The target is an AraC-type arabinose-binding/dimerisation domain-containing protein from Coprobacillaceae, and the sequence used may be just one domain of it. The site considered here combines several strands with neighbouring loops, including a stretch near the N-terminus.

Target sequence: MIQSFDLYSKNPNLNTDFPILILDVNHDYCIPKRSHFHELHWHDEIQIIYVLKGHITVSTLQQNITVHEKQAIFINSKVLHIIKDSVHGHYRTYLIPLNCLLF

The binder is a nanobody, and its starting sequence is: QVQLVESGGGLVQAGGSLRLSCAASGRISSNYLMGWFRQAPGKEREFVAAILWGGGNTYYADSVKGRFTISRDNAKNTVYLQMNSLKPEDTAVYYCAALNVLRLSSYGIEFDYWGQGTQVTVSS

This is the structural model for those sequences.
């Protein structure tokens, strides 16, 4: 369905007791397997990305930021972004629902 | 091919308001991101606001949040930028732009189609 295309990326863990989504992406191989993780999107969760090896580029409408090995980046809720150059990178990313931050 | 024509620019006092329009000549599909950029003399073009045509999600540069509102009218193939609480720093040529989000390049988010621009001047 193209008529209501909104780039929204739904967190599949929202209906579980542990709603944080954790992805390990190594040379574009994603564990657990997910579609569209490398495409332009937004989500309600905040996102933290830690680069284990190599580098990636995180692009938003305002910035392009290269994140190097042993560095992290924070992406705020609902920010439209894309992760690029990940074929040469190994990163772990954490998508954390805002209600997990009320503690 | 999408052709974009901006209108609604002009001279306004600080604190005032203007509404810009961007009429598209071709059909805008749901996978287009429509946006506004601006360029002041001697400065690089900067992002202002964007709206996803299909879902209506909106995005704003930090410098304009709370003051500017982007919207669309599907029937008229038109994007609007309501600019309130204008400041002299908002003085620029404002460009409408369009991006097919399914055909992104590897070099970041670069818009494919641009209008000719409309001048907005905010006097102190």
């Amino acid at each position: 369905m193209i008529q209501s295309f909104d780039l929204y990326s739904k967190n599949p863990n929202l209906n579980t007791d542990f709603p944080i989504l954790i992805l390990d992406v190594n040379h574009d191989y994603c564990i657990p397997k997910r579609s569209h993780f490398h495409e332009l999107h937004w989500h309600d969760e905040i996102q933290i990305i830690y680069v284990l090896k190599g580098h990636i580029t995180v692009s938003t409408l305002q910035q392009n930021i290269t994140v190097h090995e042993k560095q992290a980046i924070f992406i705020n809720s609902k920010v439209l972004h894309i992760i690029k150059d990940s074929v040469h990178g190994h990163y772990r990313t954490y998508l954390i629902p805002l209600n997990c931050l009320l503690f | 091919q999408v052709q974009l024509v901006e209108s609604g620019g002009g001279l306004v006092q600080a604190g005032g308001s203007l509404r810009l329009s961007c009429a598209a000549s071709g059909r805008i599909s749901s996978n287009y991101l429509m946006g506004w950029f601006r360029q002041a003399p001697g400065k690089e073009r900067e992002f202002v606001a964007a709206i996803l045509w299909g879902g209506g999600n909106t995005y704003y540069a930090d410098s304009v949040k709370g003051r500017f509102t982007i919207s669309r009218d599907n029937a008229k193939n038109t994007v609007y930028l309501q600019m309130n609480s204008l400041k002299p720093e908002d003085t620029a040529v404002y460009y409408c732009a369009a991006l097919n989000v399914l055909r992104l390049s590897s070099y970041g988010i670069e818009f494919d189609y641009w209008g000719q621009g409309t001048q907005v001047t905010v006097s102190s």

Residues are numbered sequentially along each chain, not by an antibody scheme. All structures and effects on binding come from a structure prediction model and are plausible guesses, not measurements. Each design makes its edits to the reference, the best binder so far. That is initially the starting nanobody, which the model cannot place on the target with confidence.

The first design pairs Gly55→Ala in CDR2 with Val101→Ile in CDR3, and it ranks worse. Each edit adds a little nonpolar bulk, but the binder's position is uncertain before and after, so no contact can be blamed. Neither edit is kept.

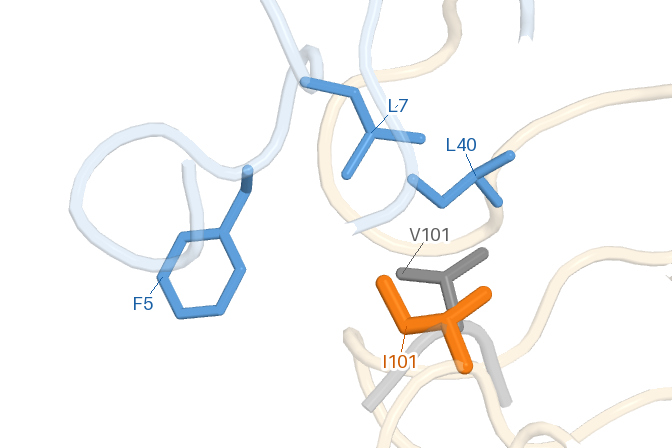
Val101→Ile beside the target's Phe5, Leu7 and Leu40, with the old side chain gray, the new one orange and target residues blue. Only one of the repeated predictions is pictured each time, with dashes for its possible hydrogen bonds; the text goes by what most predictions agree on, which may be fewer bonds.

Gly108→Leu with Ile109→Thr, both in CDR3, is predicted to weaken binding. One position gains a hydrophobic side chain while its neighbour becomes smaller and more polar. Without a dependable pose their effects cannot be traced, and both are dropped.

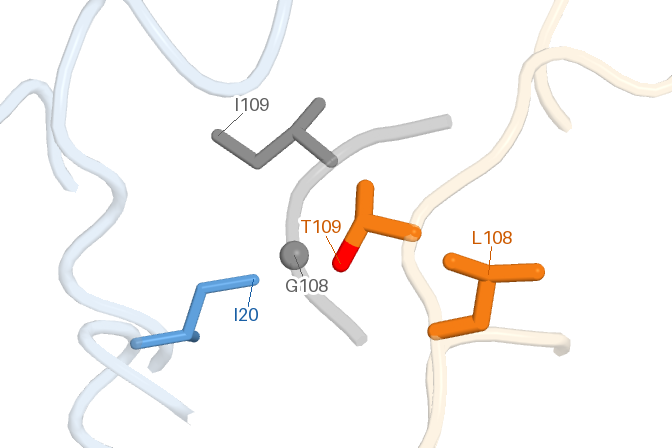
Gly108→Leu and Ile109→Thr, shown with the target's Ile20.

Combining Leu33→Trp in CDR1 with Asn57→Thr in CDR2 ranks worse than the reference. A large aromatic ring and a branched polar side chain leave the placement unresolved, so the starting sequence stays.

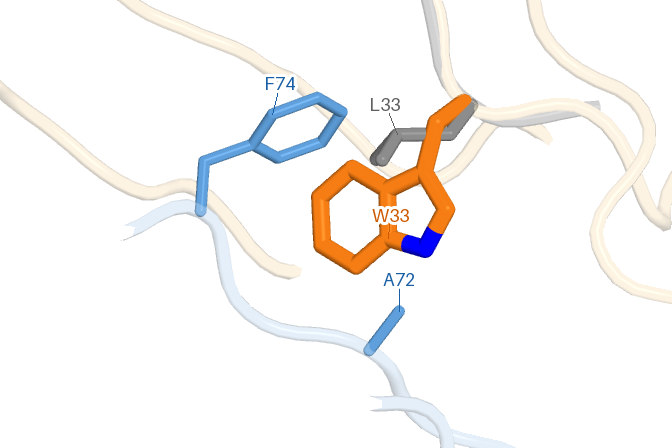
Leu33→Trp, shown with the target's Ala72 and Phe74.

With Leu52→Asp in CDR2 and Tyr107→Ile in CDR3, predicted binding weakens. The pair introduces a negative charge and removes a ring, but there is no reliable interface to explain the result, and it is discarded.

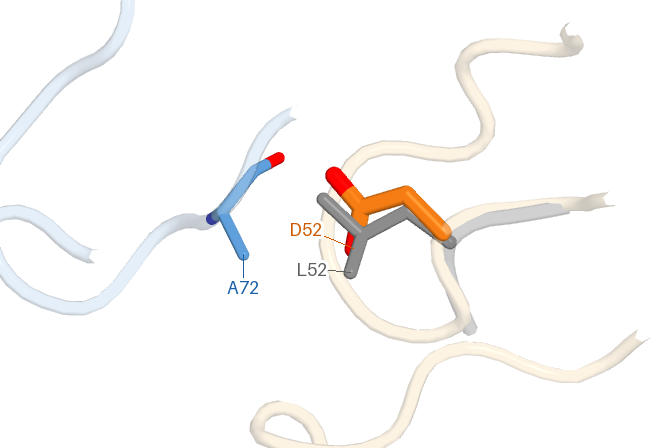
Leu52→Asp, shown with the target's Ala72.

Leu52→Phe together with Leu102→Ile in CDR3 ranks worse. Both positions stay hydrophobic and change in shape. The pose remains uncertain, so this says little about either residue, and the reference is unchanged.

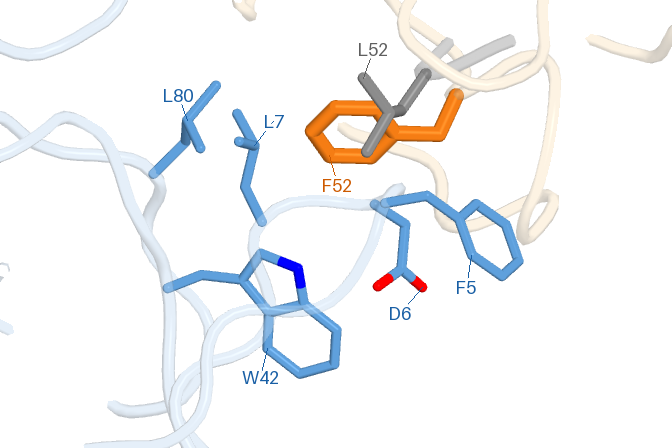
Leu52→Phe with the target's Phe5, Asp6, Leu7, Trp42 and Leu80.

Gly55→Ser with Ser106→Gly in CDR3 is predicted to strengthen binding greatly. The nanobody now takes a confident pose, with Ser55 resting against the target's Asp6 and Gly106 just grazing the target's Lys84. Glycine allows backbone angles that other residues resist, so moving it between loops may help them settle, although neither edit can be credited alone. This design becomes the reference.

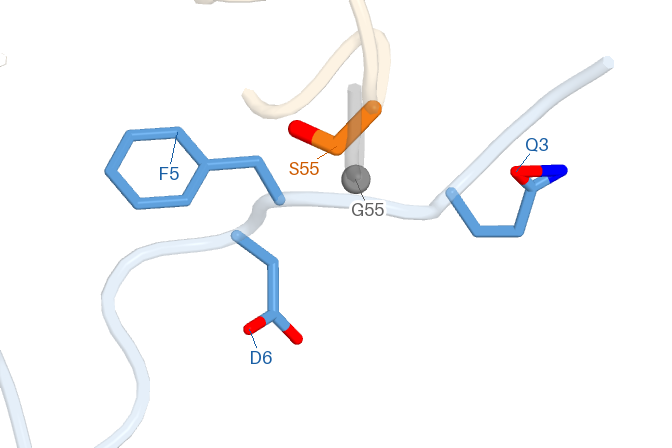
Gly55→Ser with the target's Gln3, Phe5 and Asp6.

Ala50→Thr in CDR2 plus Phe111→Ile in CDR3 ranks far worse. In the reference, Phe111 lies against the target's Leu61 and Ala50 brushes the same residue. After the edits the pose is no longer trustworthy. Losing the ring or crowding the leucine with threonine could each disturb this hydrophobic patch, and both edits are rejected.

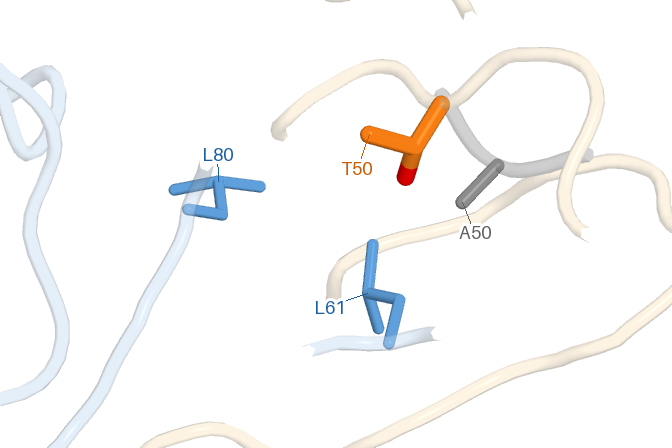
Ala50→Thr with the target's Leu61 and Leu80.

Asn31→Thr in CDR1 accompanies Leu52→Tyr, and the design ranks better. Leu52 already touched the target's Asp6 and Leu7. Tyrosine keeps those contacts, reaches the target's Phe5 and hydrogen-bonds to the backbone of its Ser4. The binder's Ser55 also gains packing and a backbone hydrogen bond with Phe5, while position 31 and the binder's Leu102 let go of it.

A ring tipped with a hydroxyl plausibly suits this loop, which offers both hydrophobic side chains and exposed backbone. Both edits are carried forward, although Thr31 has no lasting contact.

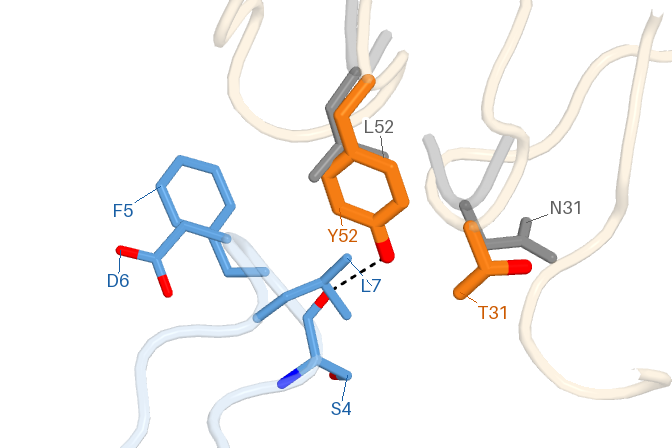
Asn31→Thr and Leu52→Tyr with the target's Ser4, Phe5, Asp6 and Leu7.

Predicted binding weakens sharply with Tyr59→His in CDR2 and Ile109→Tyr. Histidine keeps the target's Leu80 but trades its Leu61 for its Trp42. Ile109 had nestled among the target's Leu40, Ser59, Thr60, Leu61 and Ile82, and tyrosine misses Ser59 and Thr60.

Although the binder's Val101 gains the target's Leu7, Tyr52 and Ser55 lose their hydrogen bonds to the N-terminal loop. A poor fit in one place seems to spread across the interface, and the reference stands.

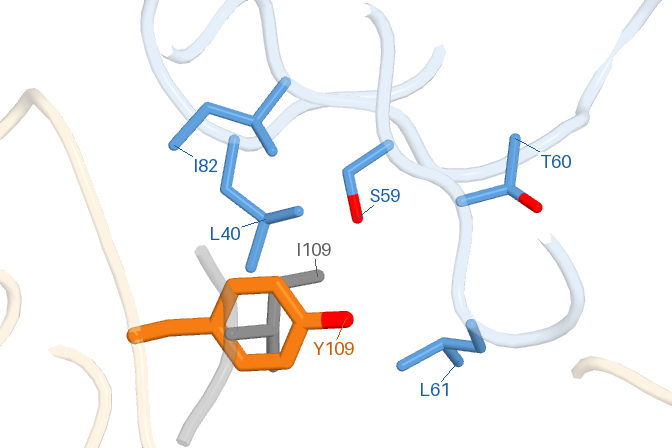
Ile109→Tyr with the target's Leu40, Ser59, Thr60, Leu61 and Ile82.

Ser30→Lys in CDR1 with Gly108→Ile is predicted to strengthen binding. Position 30 has no stable contact in either form. Gly108 only skimmed the target's Ser59, Asn64, Ile82 and Lys84, whereas isoleucine sits firmly against Ser59, Asn64 and Lys84. Even polar residues offer carbon surface to pack on, and covering it is the likelier source of the gain. The binder's Ser55 loses its backbone bond to the target's Phe5, but this design becomes the reference.

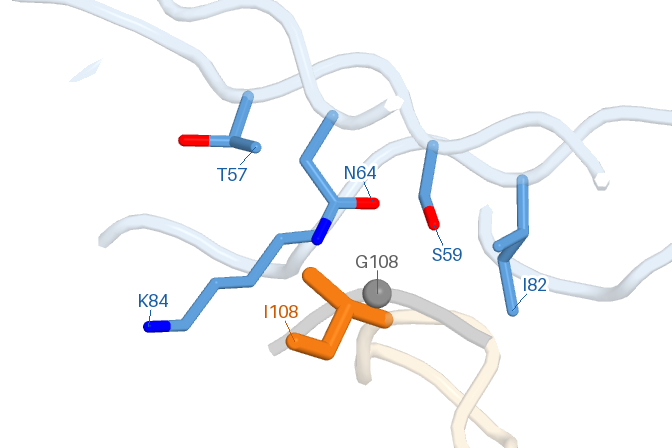
Gly108→Ile with the target's Thr57, Ser59, Asn64, Ile82 and Lys84.

The design carrying Tyr52→Thr and Ser55→Leu ranks far worse. Threonine loses all of tyrosine's steady contacts with the target's Ser4 through Leu7, presumably because it is too short. Leu55 still meets the target's Asp6 but no longer its Phe5, so extra bulk there does not compensate. Neither edit is retained.

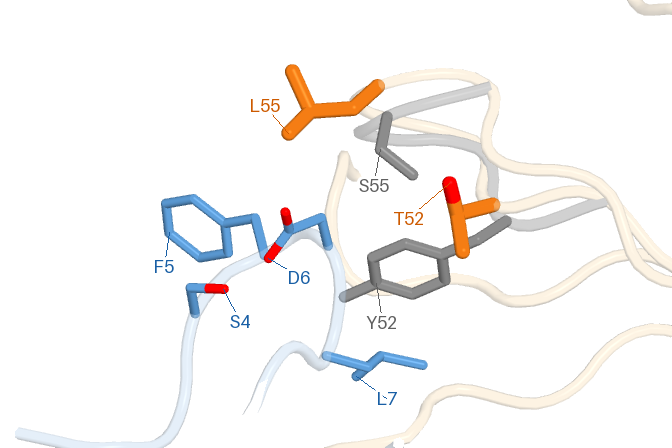
Tyr52→Thr and Ser55→Leu with the target's Ser4, Phe5, Asp6 and Leu7.

Gly54→Phe in CDR2 with Ile109→His is expected to weaken binding severely. Gly54 lay in slight contact with the target's Phe5, while Ile109 filled its mostly hydrophobic pocket and hydrogen-bonded through its backbone to the target's Ser59. The edited binder has no reliable pose. Crowding at 54 or a polar ring at 109 could be responsible, and both are set aside.

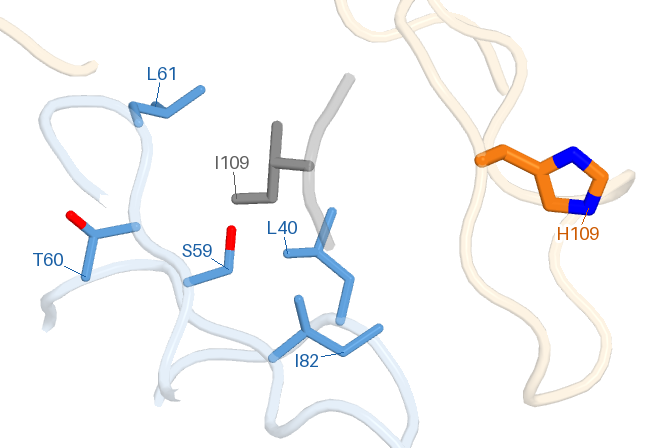
Ile109→His with the target's Leu40, Ser59, Thr60, Leu61 and Ile82.

Tyr52→Trp and Asn57→Leu together rank far worse. Tryptophan keeps the target's Asp6 and Leu7 and reaches its Leu80, but gives up Phe5 and the bond to Ser4. Leu57 presses on the target's Trp42, which asparagine only brushed.

The binder's Lys30 and Val101 pick up the target's Phe5 and Leu7, respectively. However, Ile108 leaves the target's Asn64, and Gly106 loses the backbone hydrogen bonds it makes in the reference with the target's His38 and Asp85. The added bulk apparently gains packing at the expense of well-aligned bonds, so the edits are dropped.

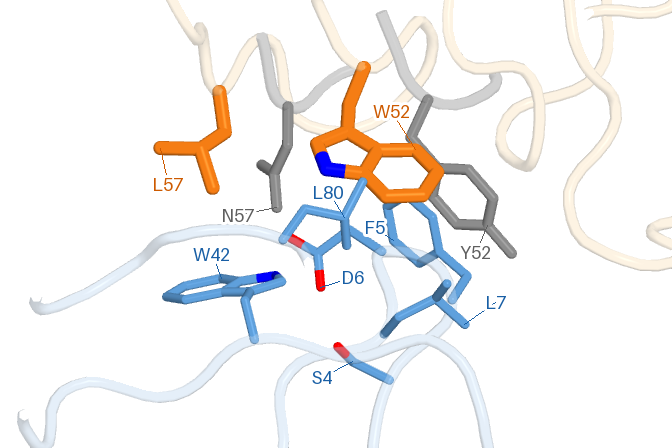
Tyr52→Trp and Asn57→Leu with the target's Ser4, Phe5, Asp6, Leu7, Trp42 and Leu80.

Reverting with Ile108→Gly while adding Ile109→Leu gives much weaker predicted binding. Glycine again only skims the target. Leucine holds the target's Leu40, Thr60 and Leu61, but loses its Ile82 and both the packing and the backbone bond with its Ser59. Gly106 also loses its backbone bonds, suggesting that this stretch of CDR3 binds as a unit. The reference keeps both isoleucines.

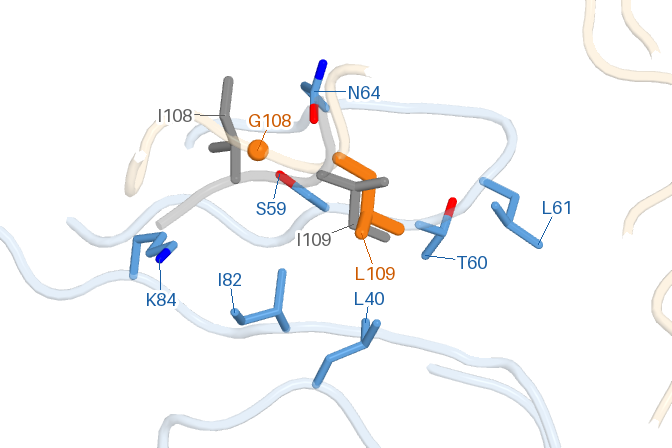
Ile108→Gly and Ile109→Leu with the target's Leu40, Ser59, Thr60, Leu61, Asn64, Ile82 and Lys84.

Tyr52→Asp combined with Asn57→Thr ranks far worse. Aspartate retains only a faint contact with the target's Leu7, and its charge may be unwelcome near the target's Asp6. Thr57 meets the target's Trp42, but the pose shifts, taking the binder's Ser55 off the target's Phe5 and Asp6, and its Leu104 off the target's Leu40. The pair is discarded.

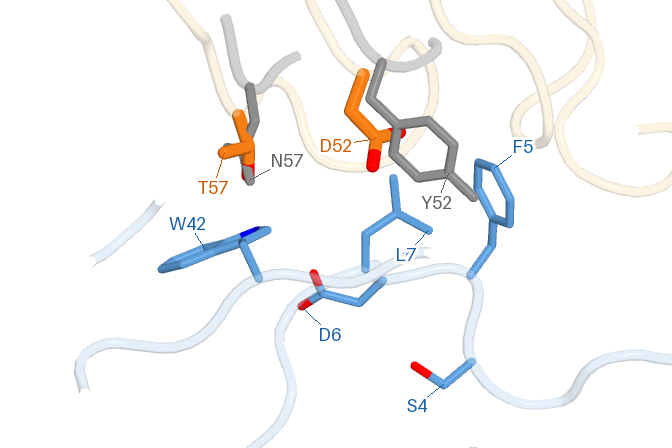
Tyr52→Asp and Asn57→Thr with the target's Ser4, Phe5, Asp6, Leu7 and Trp42.

Gly106→Ser with Ile109→Leu is predicted to weaken binding. Serine maintains hydrogen bonds to the backbones of the target's His38 and Asp85, packs against His38 and adds a further bond to Asp85. The binder's Ala50 also moves against the target's Leu61.

Leu109 keeps the backbone bond to the target's Ser59 this time, yet again fails to pack on Ser59 and Ile82. That recurring loss suggests that isoleucine's branching fits the pocket better, though a cost from serine cannot be excluded. Extra contacts do not guarantee a better design, and the reference stays.

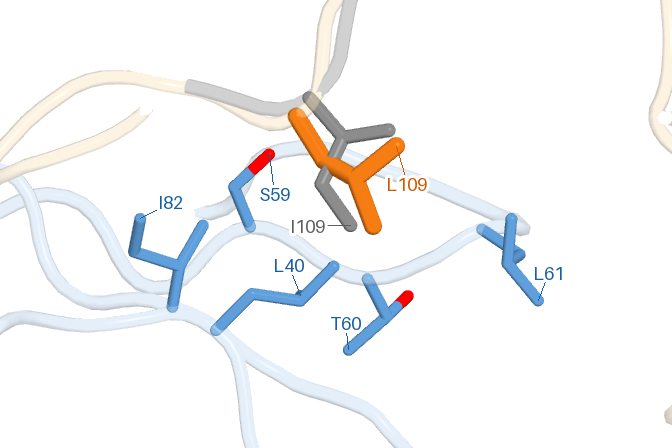
Ile109→Leu with the target's Leu40, Ser59, Thr60, Leu61 and Ile82.

The best design overall carries Ser30→Lys, Asn31→Thr, Leu52→Tyr, Gly55→Ser, Ser106→Gly and Gly108→Ile. It ranks far better than the start and has a confidently predicted interface.

Its sequence is: QVQLVESGGGLVQAGGSLRLSCAASGRISKTYLMGWFRQAPGKEREFVAAIYWGSGNTYYADSVKGRFTISRDNAKNTVYLQMNSLKPEDTAVYYCAALNVLRLSGYIIEFDYWGQGTQVTVSS

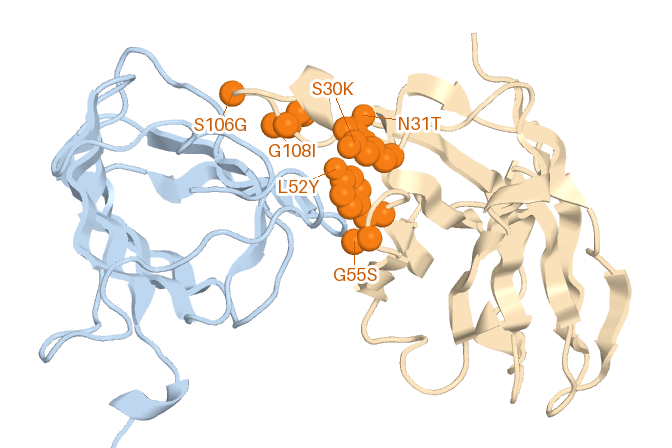
The whole final complex, with the target pale blue, the binder pale orange and side chains that differ from the start as orange spheres.

For this target, the predictions favor a hydrophobic core held between hydrogen-bonded loops. In CDR3, the binder's Ile109 fills the pocket formed by the target's Leu40, Ser59, Thr60, Leu61 and Ile82, while Ile108 covers the target's Ser59, Asn64 and Lys84. Gly106 brings the binder's backbone against that of the target's His38 and Asp85. Around them, the binder's aromatic Tyr59, Phe111 and framework Phe47 surround the target's Leu61, and its aliphatic Val101 and Leu104 cover the target's Leu40.

At the target's N-terminal loop, the predictions favor tyrosine at binder position 52, long enough to pack along the target's Phe5 to Leu7 and bond to Ser4, with a small serine at 55. Binder positions 30 and 31 make no steady contact and have no clear preference.

Because edits came in pairs, the cautions are inferences. The predictions argue against short, acidic or oversized residues at 52, against glycine at 108, and against replacing Ile109 with a ring or even with leucine. They also discourage disturbing the aromatic residues around the target's Leu61, or adding bulk in CDR2 that costs hydrogen bonds elsewhere.